# Designing a minibinder for a UspA domain-containing protein

The target is a UspA domain-containing protein from Betaproteobacteria.

Target sequence: MKILVAVDGSKFSLHAVKYAAKLVAGLQSGPHSITLICVHDDTGLNHAKSFVGKAAVADYLREVCEKELKPARKLLEAAGIRHDMVERTGHVAKEILDCAGKGKFDLVVLGSKGRGAIADLLIGSVAQRVLAAARQPVLLVK

Starting binder sequence: MTRAQIEHHKRQLRGIRRVAKRRARERIARLESGEETAPEGPGEAIAGARAKIVFVDIAVELMFEALDQ

Here is the predicted structure of the unmutated complex.
């Protein structure tokens, strides 16, 4: 089973990683893996790219992504779970959906909310968009 | 734009400023040591990289002011 888990540095995304790890640990022996995806939303950074250069913006976003992935990577390493990491740049839900389709993942796992969660929403905008368009089963973790 | 969104963008801009200036300083060091060469010559390339450090500060401050409006 190939599982795609979205990570954005939030507690919700880390809960999603923990649950995906628990799910894989409960499966029978076989080729199971978790792919962590981190998406750099650069849609608000066009002016910064123009002023400071695309390379500096790309390096910054890579630094952020590595920091966000680190707790998830450590969790999966400690659990002995086969995993890989993928970085994308662009619209968050779109990049998750594209990766899920092209990578032929069997399951997409998300936190119910992300960074800057709105307290009066039950499900964040990325989760809503992925649920609406994914061809795979989607698991939301609270 | 909410206050949380403004603070998020400012945090990104501070990080980008830090990275842009670090890259320029590292390039200056490579040009000074001869580790890197430039077609315009090392003197002109170093001057350009120093100007970029100044420009990045000015550009980021202008973007902060736009976010505060």
């Amino acid at each position: 089973m190939k599982i795609l888990v979205a990570v954005d540095g939030s507690k919700f995304s880390l809960h999603a990683v923990k649950y995906a790890a628990k799910l894989v640990a409960g499966l029978q022996s076989g080729p199971h893996s978790i792919t962590l995806i981190c998406v750099h939303d650069d849609t608000g950074l066009n002016h910064a790219k123009s002023f400071v250069g695309k390379a500096a913006v790309a390096d910054y976003l890579r630094e952020v992504c590595e920091k966000e992935l680190k707790p998830a990577r450590k969790l999966l390493e400690a659990a002995g779970i086969r995993h890989d990491m993928v970085e994308r740049t662009g619209h968050v839900a779109k990049e998750i959906l594209d990766c899920a389709g092209k990578g032929k993942f069997d399951l997409v796992v998300l936190g119910s909310k992300g960074r800057g969660a709105i307290a009066d929403l039950l499900i964040g905008s990325v989760a809503q968009r992925v649920l609406a368009a994914a061809r795979q089963p989607v698991l939301l973790v609270k | 734009m909410t206050r949380a969104q403004i603070e998020h963008h400012k945090r990104q801009l501070r990080g980008i400023r830090r990275v842009a200036k670090r890259r320029a300083r590292e390039r200056i060091a490579r040009l000074e040591s001869g580790e890197e060469t430039a077609p315009e010559g090392p003197g002109e390339a170093i001057a350009g990289a120093r100007a970029k450090i100044v420009f990045v500060d000015i550009a980021v401050e202008l973007m902060f002011e736009a976010l505060d409006q």

Every structure here, and every gain, loss or tie in binding, is a computed estimate rather than a measurement.

## Candidate 1

Q: The binder's His9, in its first helix, has no stable contact with the target. What is the expected affinity change for His9 to Phe?

A: An increase. Phe9 rests against the target's Leu45 and Ala48, and probably helps by covering these nonpolar side chains with a hydrophobic ring. This design becomes the baseline.

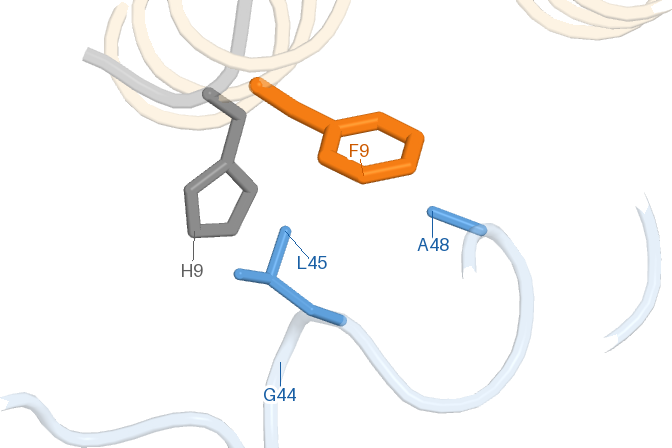
His9 to Phe near the target's Gly44, Leu45 and Ala48, with the old side chain gray, the new one orange and target residues blue. In every panel, a dashed line is a polar contact in that particular model; a bond that most other predictions lack is treated as absent in the text.

## Candidate 2

Q: The binder's Gln12 lies against the target's Leu45 and Tyr60. Does Gln12 to Leu improve or worsen predicted binding?

A: It worsens it greatly. Leu12 keeps Leu45 but loses Tyr60, and neighboring contacts shift. With gains as well as losses among them, the contacts do not explain so large a drop. The baseline stays.

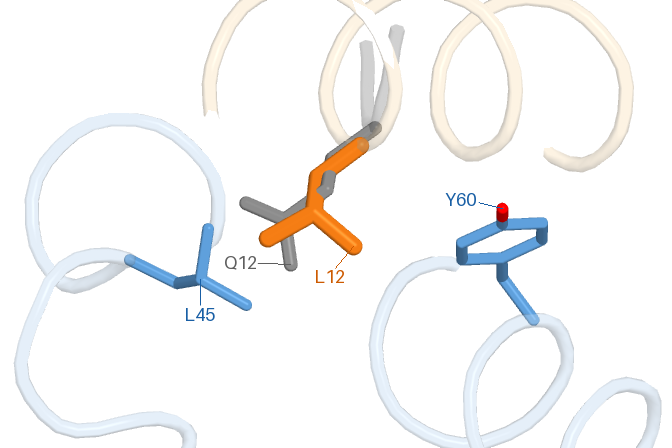
Gln12 to Leu, with the target's Leu45 and Tyr60.

## Candidate 3

Q: The binder's Val19 touches the target's Asp59, Tyr60 and Glu63, while Val56, in the binder's second helix, has no lasting contact. Would Val19 to Phe with Val56 to Thr hurt the binder's grip?

A: Yes, predicted binding is much weaker. The binder cannot be placed reliably on the target, so there are no contacts to interpret, and neither replacement can be singled out.

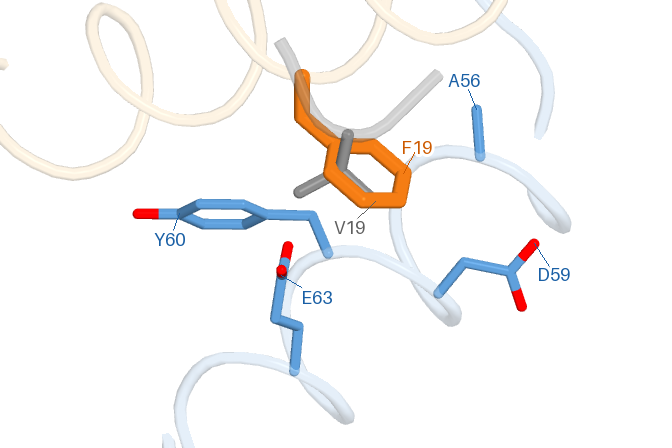
Val19 to Phe, with the target's Ala56, Asp59, Tyr60 and Glu63.

## Candidate 4

Q: The binder's Arg22 forms a salt bridge with the target's Glu63. Would Arg22 to Met help or hurt the interaction?

A: It is predicted to hurt. Met22 only grazes Glu63, and the binder's Arg23 also loses its salt bridge to the target's Asp59. An uncharged side chain probably suits this acidic stretch less well than arginine does.

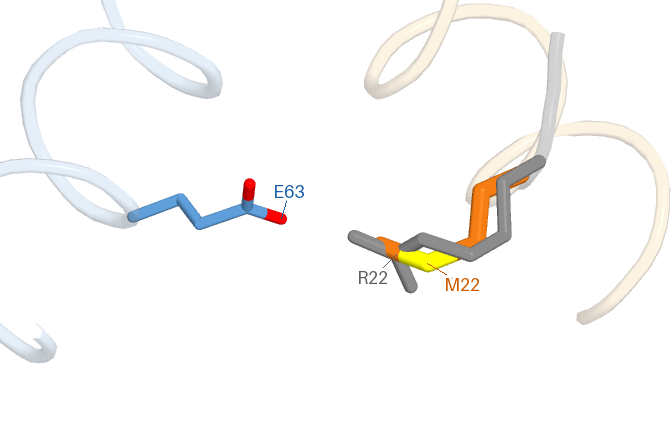
Arg22 to Met, with the target's Glu63.

## Candidate 5

Q: The binder's His8 makes no consistent contact with the target. Could you tell me whether His8 to Tyr improves affinity?

A: No, computed affinity drops. Tyr8 finds no regular partner either, so the contacts leave the loss unexplained. The baseline still carries only Phe9 as a replacement.

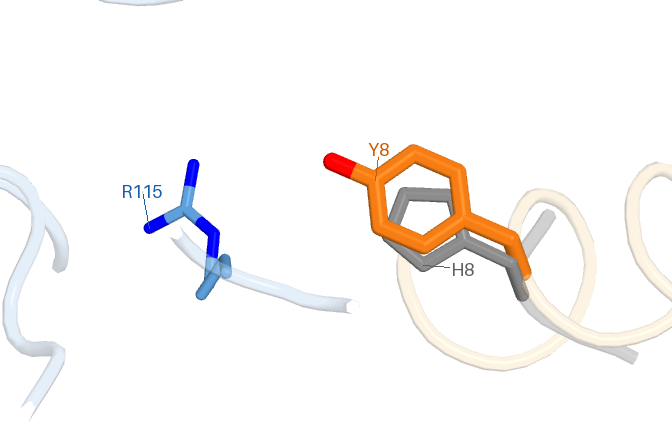
His8 to Tyr, with the target's Arg115.

## Candidate 6

Q: The binder's Ile16 meets the target's Ala56 and Tyr60, and its Val19 meets Asp59, Tyr60 and Glu63. What affinity change is expected for Ile16 to Leu with Val19 to Glu?

A: A large predicted decrease, with no trustworthy bound arrangement. Glu19 would put a negative charge beside two acidic target residues. Repulsion is a plausible cause, though the reshaped side chain at position 16 may contribute.

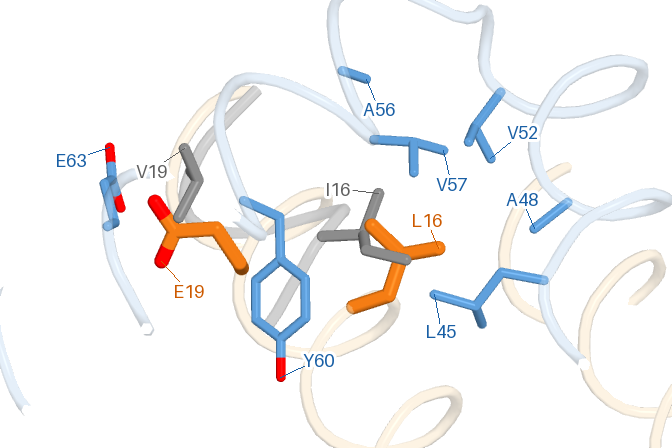
Ile16 to Leu and Val19 to Glu, with target residues including Leu45, Ala56, Tyr60 and Glu63.

## Candidate 7

Q: The binder's Val19 sits against the target's Asp59, Tyr60 and Glu63, and Lys52, in its second helix, has no settled partner. Does Val19 to Phe with Lys52 to Phe improve or worsen binding?

A: It worsens modelled binding. Phe19 keeps valine's partners, and Phe52 does not engage the target. Among other shifts, the binder's Phe9 leaves Leu45 and its Gln12 leaves Tyr60, so the first helix may be seated less favorably.

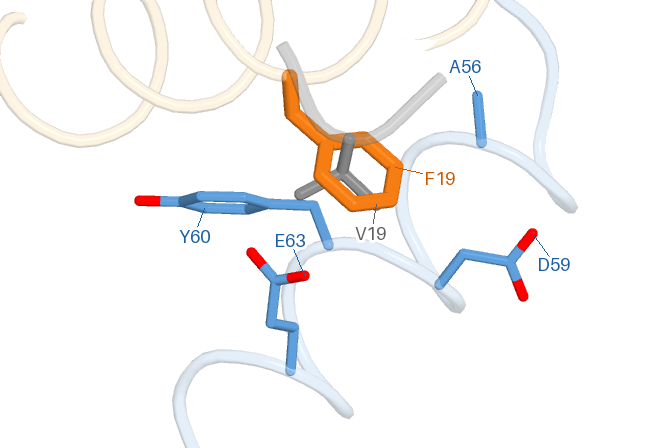
Val19 to Phe, with the target's Ala56, Asp59, Tyr60 and Glu63.

## Candidate 8

Q: The binder's His8 and Lys52 lack stable contacts, while its Gln12 touches the target's Leu45 and Tyr60. Would combining His8 to Tyr, Gln12 to Leu and Lys52 to Phe weaken its hold?

A: Yes, the prediction is far worse. Yet Tyr8 hydrogen-bonds to the target's His40 and Asp41 backbone, Leu12 reaches Leu45, Tyr60 and Leu61, and Phe52 finds Val52. The binder's Val19 does lose Asp59 and Glu63, but the contacts give no clear cause. Attractive new contacts do not guarantee a better design.

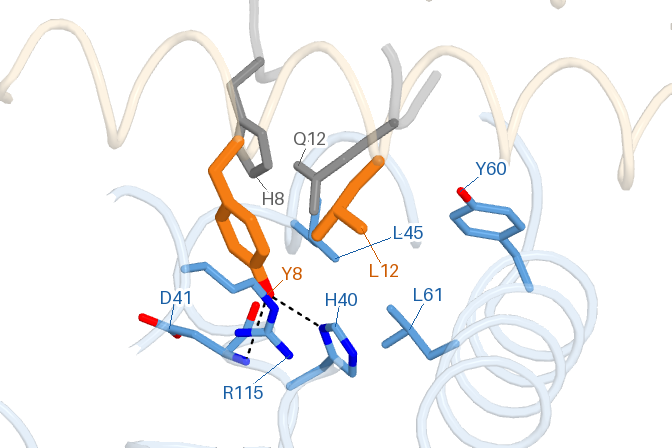
Gln12 to Leu and His8 to Tyr, with target residues including His40, Asp41, Leu45, Tyr60 and Leu61.

## Candidate 9

Q: The binder's Ile16 and Val19 both lean on the target's Tyr60, and its Arg23 pairs with Asp59 while lying near the like-charged Arg62. Would Ile16 to Phe, Val19 to Asn and Arg23 to Gln together help or hurt?

A: They hurt predicted binding badly, leaving the binder's position uncertain. Extra bulk at 16, polarity at 19 and the missing charge at 23 are all possible causes that this candidate cannot separate.

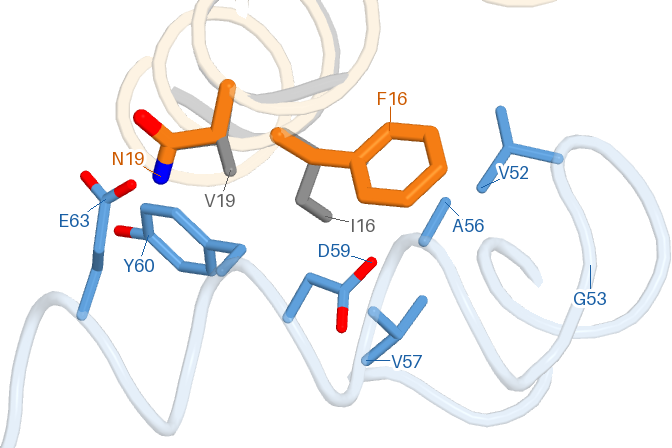
Ile16 to Phe and Val19 to Asn, laid onto the baseline's pose, with target residues including Val57, Asp59, Tyr60 and Glu63.

## Candidate 10

Q: The binder's His8 has no regular partner, and its Val19 contacts the target's Asp59, Tyr60 and Glu63. Can you say whether His8 to Tyr with Val19 to Phe improves affinity?

A: Yes, predicted affinity improves. Tyr8 lies against the target's Asp41 and hydrogen-bonds to its backbone and to His40, while Phe19 keeps valine's partners. The binder's Phe9 gains Asp41 and Gly44, and its Gln12 now hydrogen-bonds to Tyr60.

Tyr8 alone does worse, as does Phe19 in its earlier pairings, so the benefit seems to depend on the combination. Perhaps the two rings seat the helix from opposite ends of the interface. Both join the baseline.

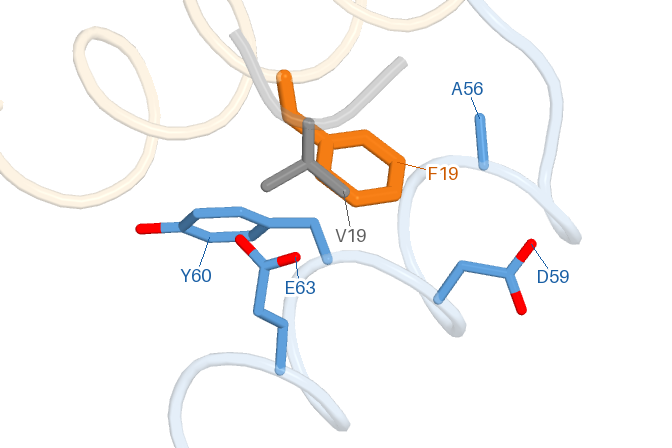
Val19 to Phe, with the target's Ala56, Asp59, Tyr60 and Glu63.

## Candidate 11

Q: In the binder's second helix, Lys52 has no firm contact, Phe55 touches the target's Phe51, and Val56 brushes Phe51 and Val52. What change in affinity is expected from Lys52 to Phe, Phe55 to Leu and Val56 to Thr?

A: A predicted increase. All three new side chains contact Phe51, and Phe52 also reaches the target's Val52, as does the binder's Ile16. Better coverage of this hydrophobic patch is the likely reason, although no single replacement can take the credit. All three enter the baseline.

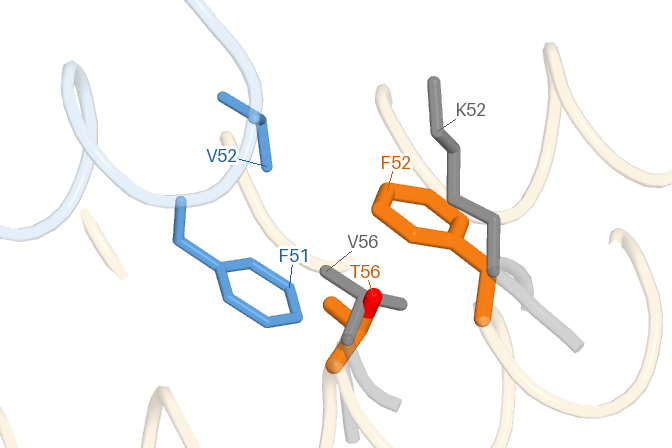
Lys52 to Phe and Val56 to Thr, with the target's Phe51 and Val52.

## Candidate 12

Q: The binder's Gln12 now touches the target's Leu45 and Tyr60 and hydrogen-bonds to the latter. Does Gln12 to Leu improve or worsen binding on this baseline?

A: Neither; the prediction is about level. Leu12 keeps Leu45 and trades Tyr60 for Leu61, so a nonpolar contact may offset the lost hydrogen bond. The same replacement is costly in candidate 2, which shows how much the surrounding design matters. Gln12 stays.

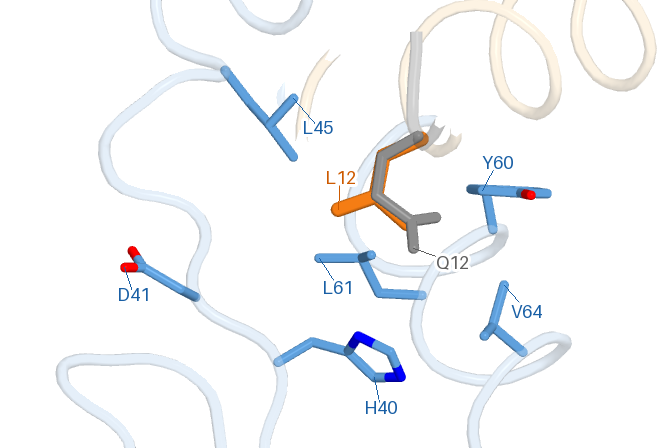
Gln12 to Leu, with target residues including Leu45, Tyr60 and Leu61.

## Candidate 13

Q: The binder's Leu55 rests on the target's Phe51, while its Val60 makes no dependable contact. Would Leu55 to Ala with Val60 to Phe hurt the binder's grip?

A: No, the pair is expected to improve it. Ala55 hardly reaches Phe51, but Phe60 extends to the target's Ala48 and Val52. The binder's Ala20 also picks up Val52 as Ile16 leaves it. Moving hydrophobic bulk along the second helix probably fits this nonpolar surface better, though the two replacements are not tested apart. This is the new baseline.

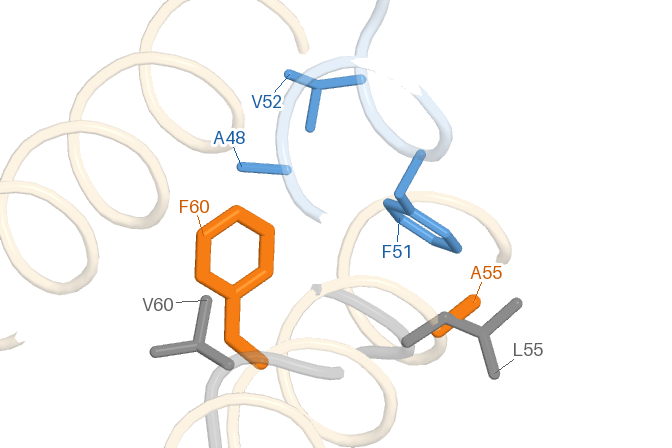
Val60 to Phe and Leu55 to Ala, with the target's Ala48, Phe51 and Val52.

## Candidate 14

Q: The binder's Gln5 has no stable partner, its Ile16 touches the target's Leu45, Val57 and Tyr60, and its Met63 touches His47 and Ala48. Would Gln5 to Tyr, Ile16 to Gly and Met63 to Ala help or hurt?

A: They hurt severely in the model. Tyr5 reaches the target's Asp41, but Gly16 offers only a backbone hydrogen bond to Tyr60, and Ala63 just skims Gly44 and His47. The binder's Tyr8, Phe9 and Gln12 lose contacts too. Removing two hydrophobic side chains likely hollows out the interface, and glycine may also loosen the helix.

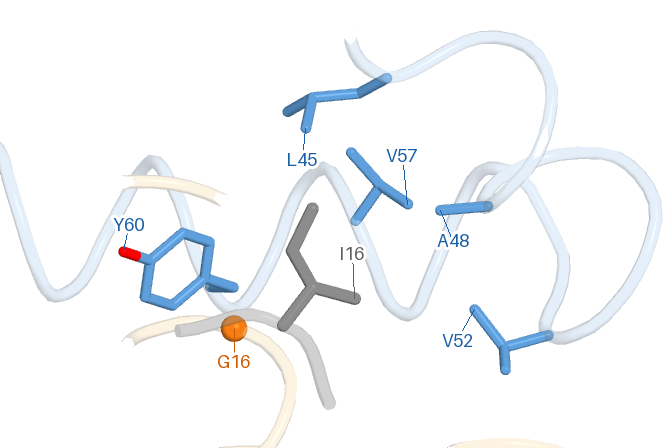
Ile16 to Gly, with target residues including Leu45, Val57 and Tyr60.

## Candidate 15

Q: The binder's Phe9 covers the target's Asp41, Gly44 and Leu45, and its Gly15 makes marginal contact with Tyr60. Could you tell me whether Phe9 to Lys with Gly15 to Asp raises affinity?

A: No, computed affinity falls sharply. Lys9 hydrogen-bonds to the backbone of the target's Thr43, and Asp15 to Tyr60. The binder's Tyr8 abandons His40 and Asp41 for Arg115. The new polar contacts probably cannot make up for the ring's coverage of the loop, though Asp15 may share the blame.

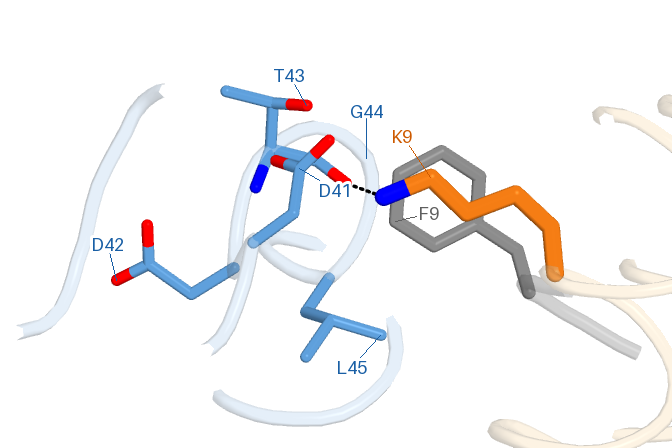
Phe9 to Lys, with the target's loop from Asp41 to Leu45.

## Candidate 16

Q: The binder's Ile16 sits among the target's Leu45, Val57 and Tyr60. What is the expected affinity change for Ile16 to Tyr?

A: A steep decrease, and no reliable complex is predicted. The site probably lacks room for a large ring with a polar tip. That agrees with the poor showing of the candidate containing Phe16.

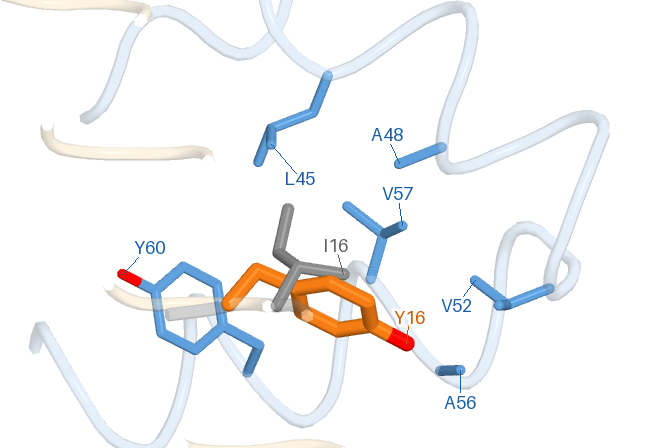
Ile16 to Tyr, with target residues including Leu45, Val57 and Tyr60.

## Candidate 17

Q: The binder's Phe19 lies across the target's Asp59, Tyr60 and Glu63. Does Phe19 to Pro improve or worsen binding?

A: It worsens predicted binding drastically, and the binder has no well-defined placement. Proline lacks the backbone NH that a helix needs for hydrogen bonding, so it likely distorts the first helix as well as removing the ring from Tyr60.

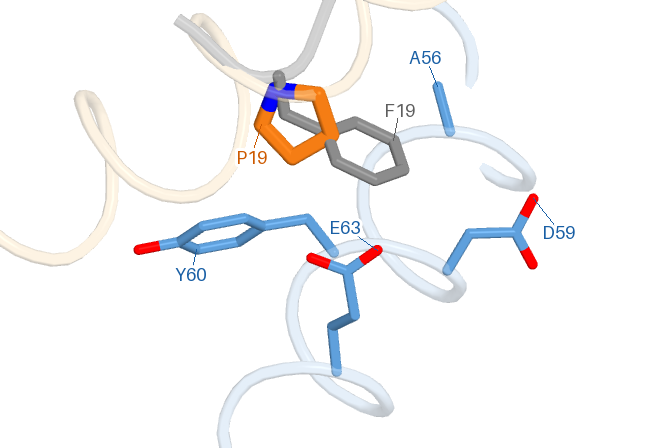
Phe19 to Pro, laid onto the baseline's pose, with the target's Ala56, Asp59, Tyr60 and Glu63.

## Candidate 18

Q: The binder's Ile16 contacts the target's Leu45, Val57 and Tyr60, and its Phe19 contacts Asp59, Tyr60 and Glu63. Would Ile16 to Leu with Phe19 to Ile weaken its hold?

A: Yes, modelled binding weakens. Leu16 loses Leu45, Ile19 keeps only Tyr60, and the salt bridges from the binder's Arg22 and Arg23 both disappear. Both new side chains are hydrophobic, so shape appears to matter as well.

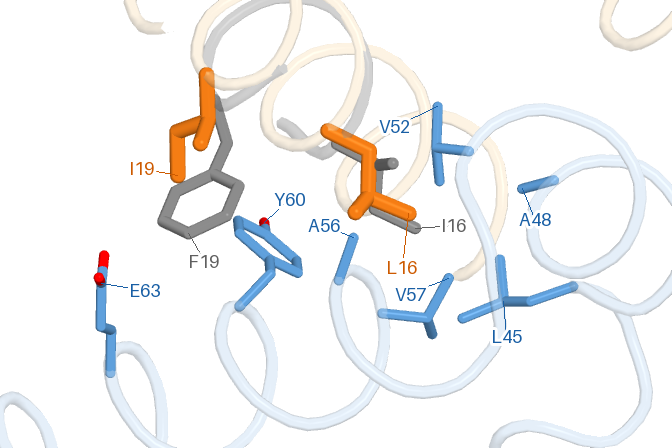
Ile16 to Leu and Phe19 to Ile, with target residues including Leu45, Val57, Tyr60 and Glu63.

## What the target wants

The best design is candidate 13, which carries Tyr8, Phe9, Phe19, Phe52, Ala55, Thr56 and Phe60. It is predicted to bind far better than the starting design, with a confidently modelled interface.

Final binder sequence: MTRAQIEYFKRQLRGIRRFAKRRARERIARLESGEETAPEGPGEAIAGARAFIVATDIAFELMFEALDQ

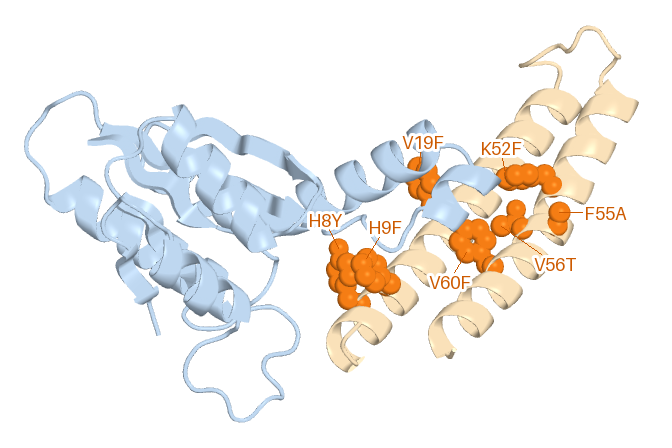
The whole final complex, with the target pale blue, the binder pale orange and the side chains that differ from the start as orange spheres.

On the binder's first helix, the predictions favor Phe9 over the target's loop around Leu45, and a medium-sized, branched Ile16 among Leu45, Val57 and Tyr60. They favor Tyr8, hydrogen-bonded to His40 and the Asp41 backbone, in partnership with Phe19 on Tyr60. Gln12 hydrogen-bonds to Tyr60, though leucine does about as well in one setting. Arg22 and Arg23 supply positive charges for the target's Glu63 and Asp59.

On the second helix, they favor a largely nonpolar face. The binder's Phe52, Thr56 and Ala59 meet the target's Phe51, while Phe60 covers Ala48 and Val52 and Met63 covers His47 and Ala48. A small side chain suffices at 55 when Phe60 is present.

The predictions argue against aromatic rings at binder position 16, proline at 19 and loss of the charge at 22. Less directly, since these come in combinations, they disfavor lysine at 9, glycine or leucine at 16, and acidic or polar side chains at 19. Several useful replacements also appear in losing candidates, so each is best judged together with its neighbors.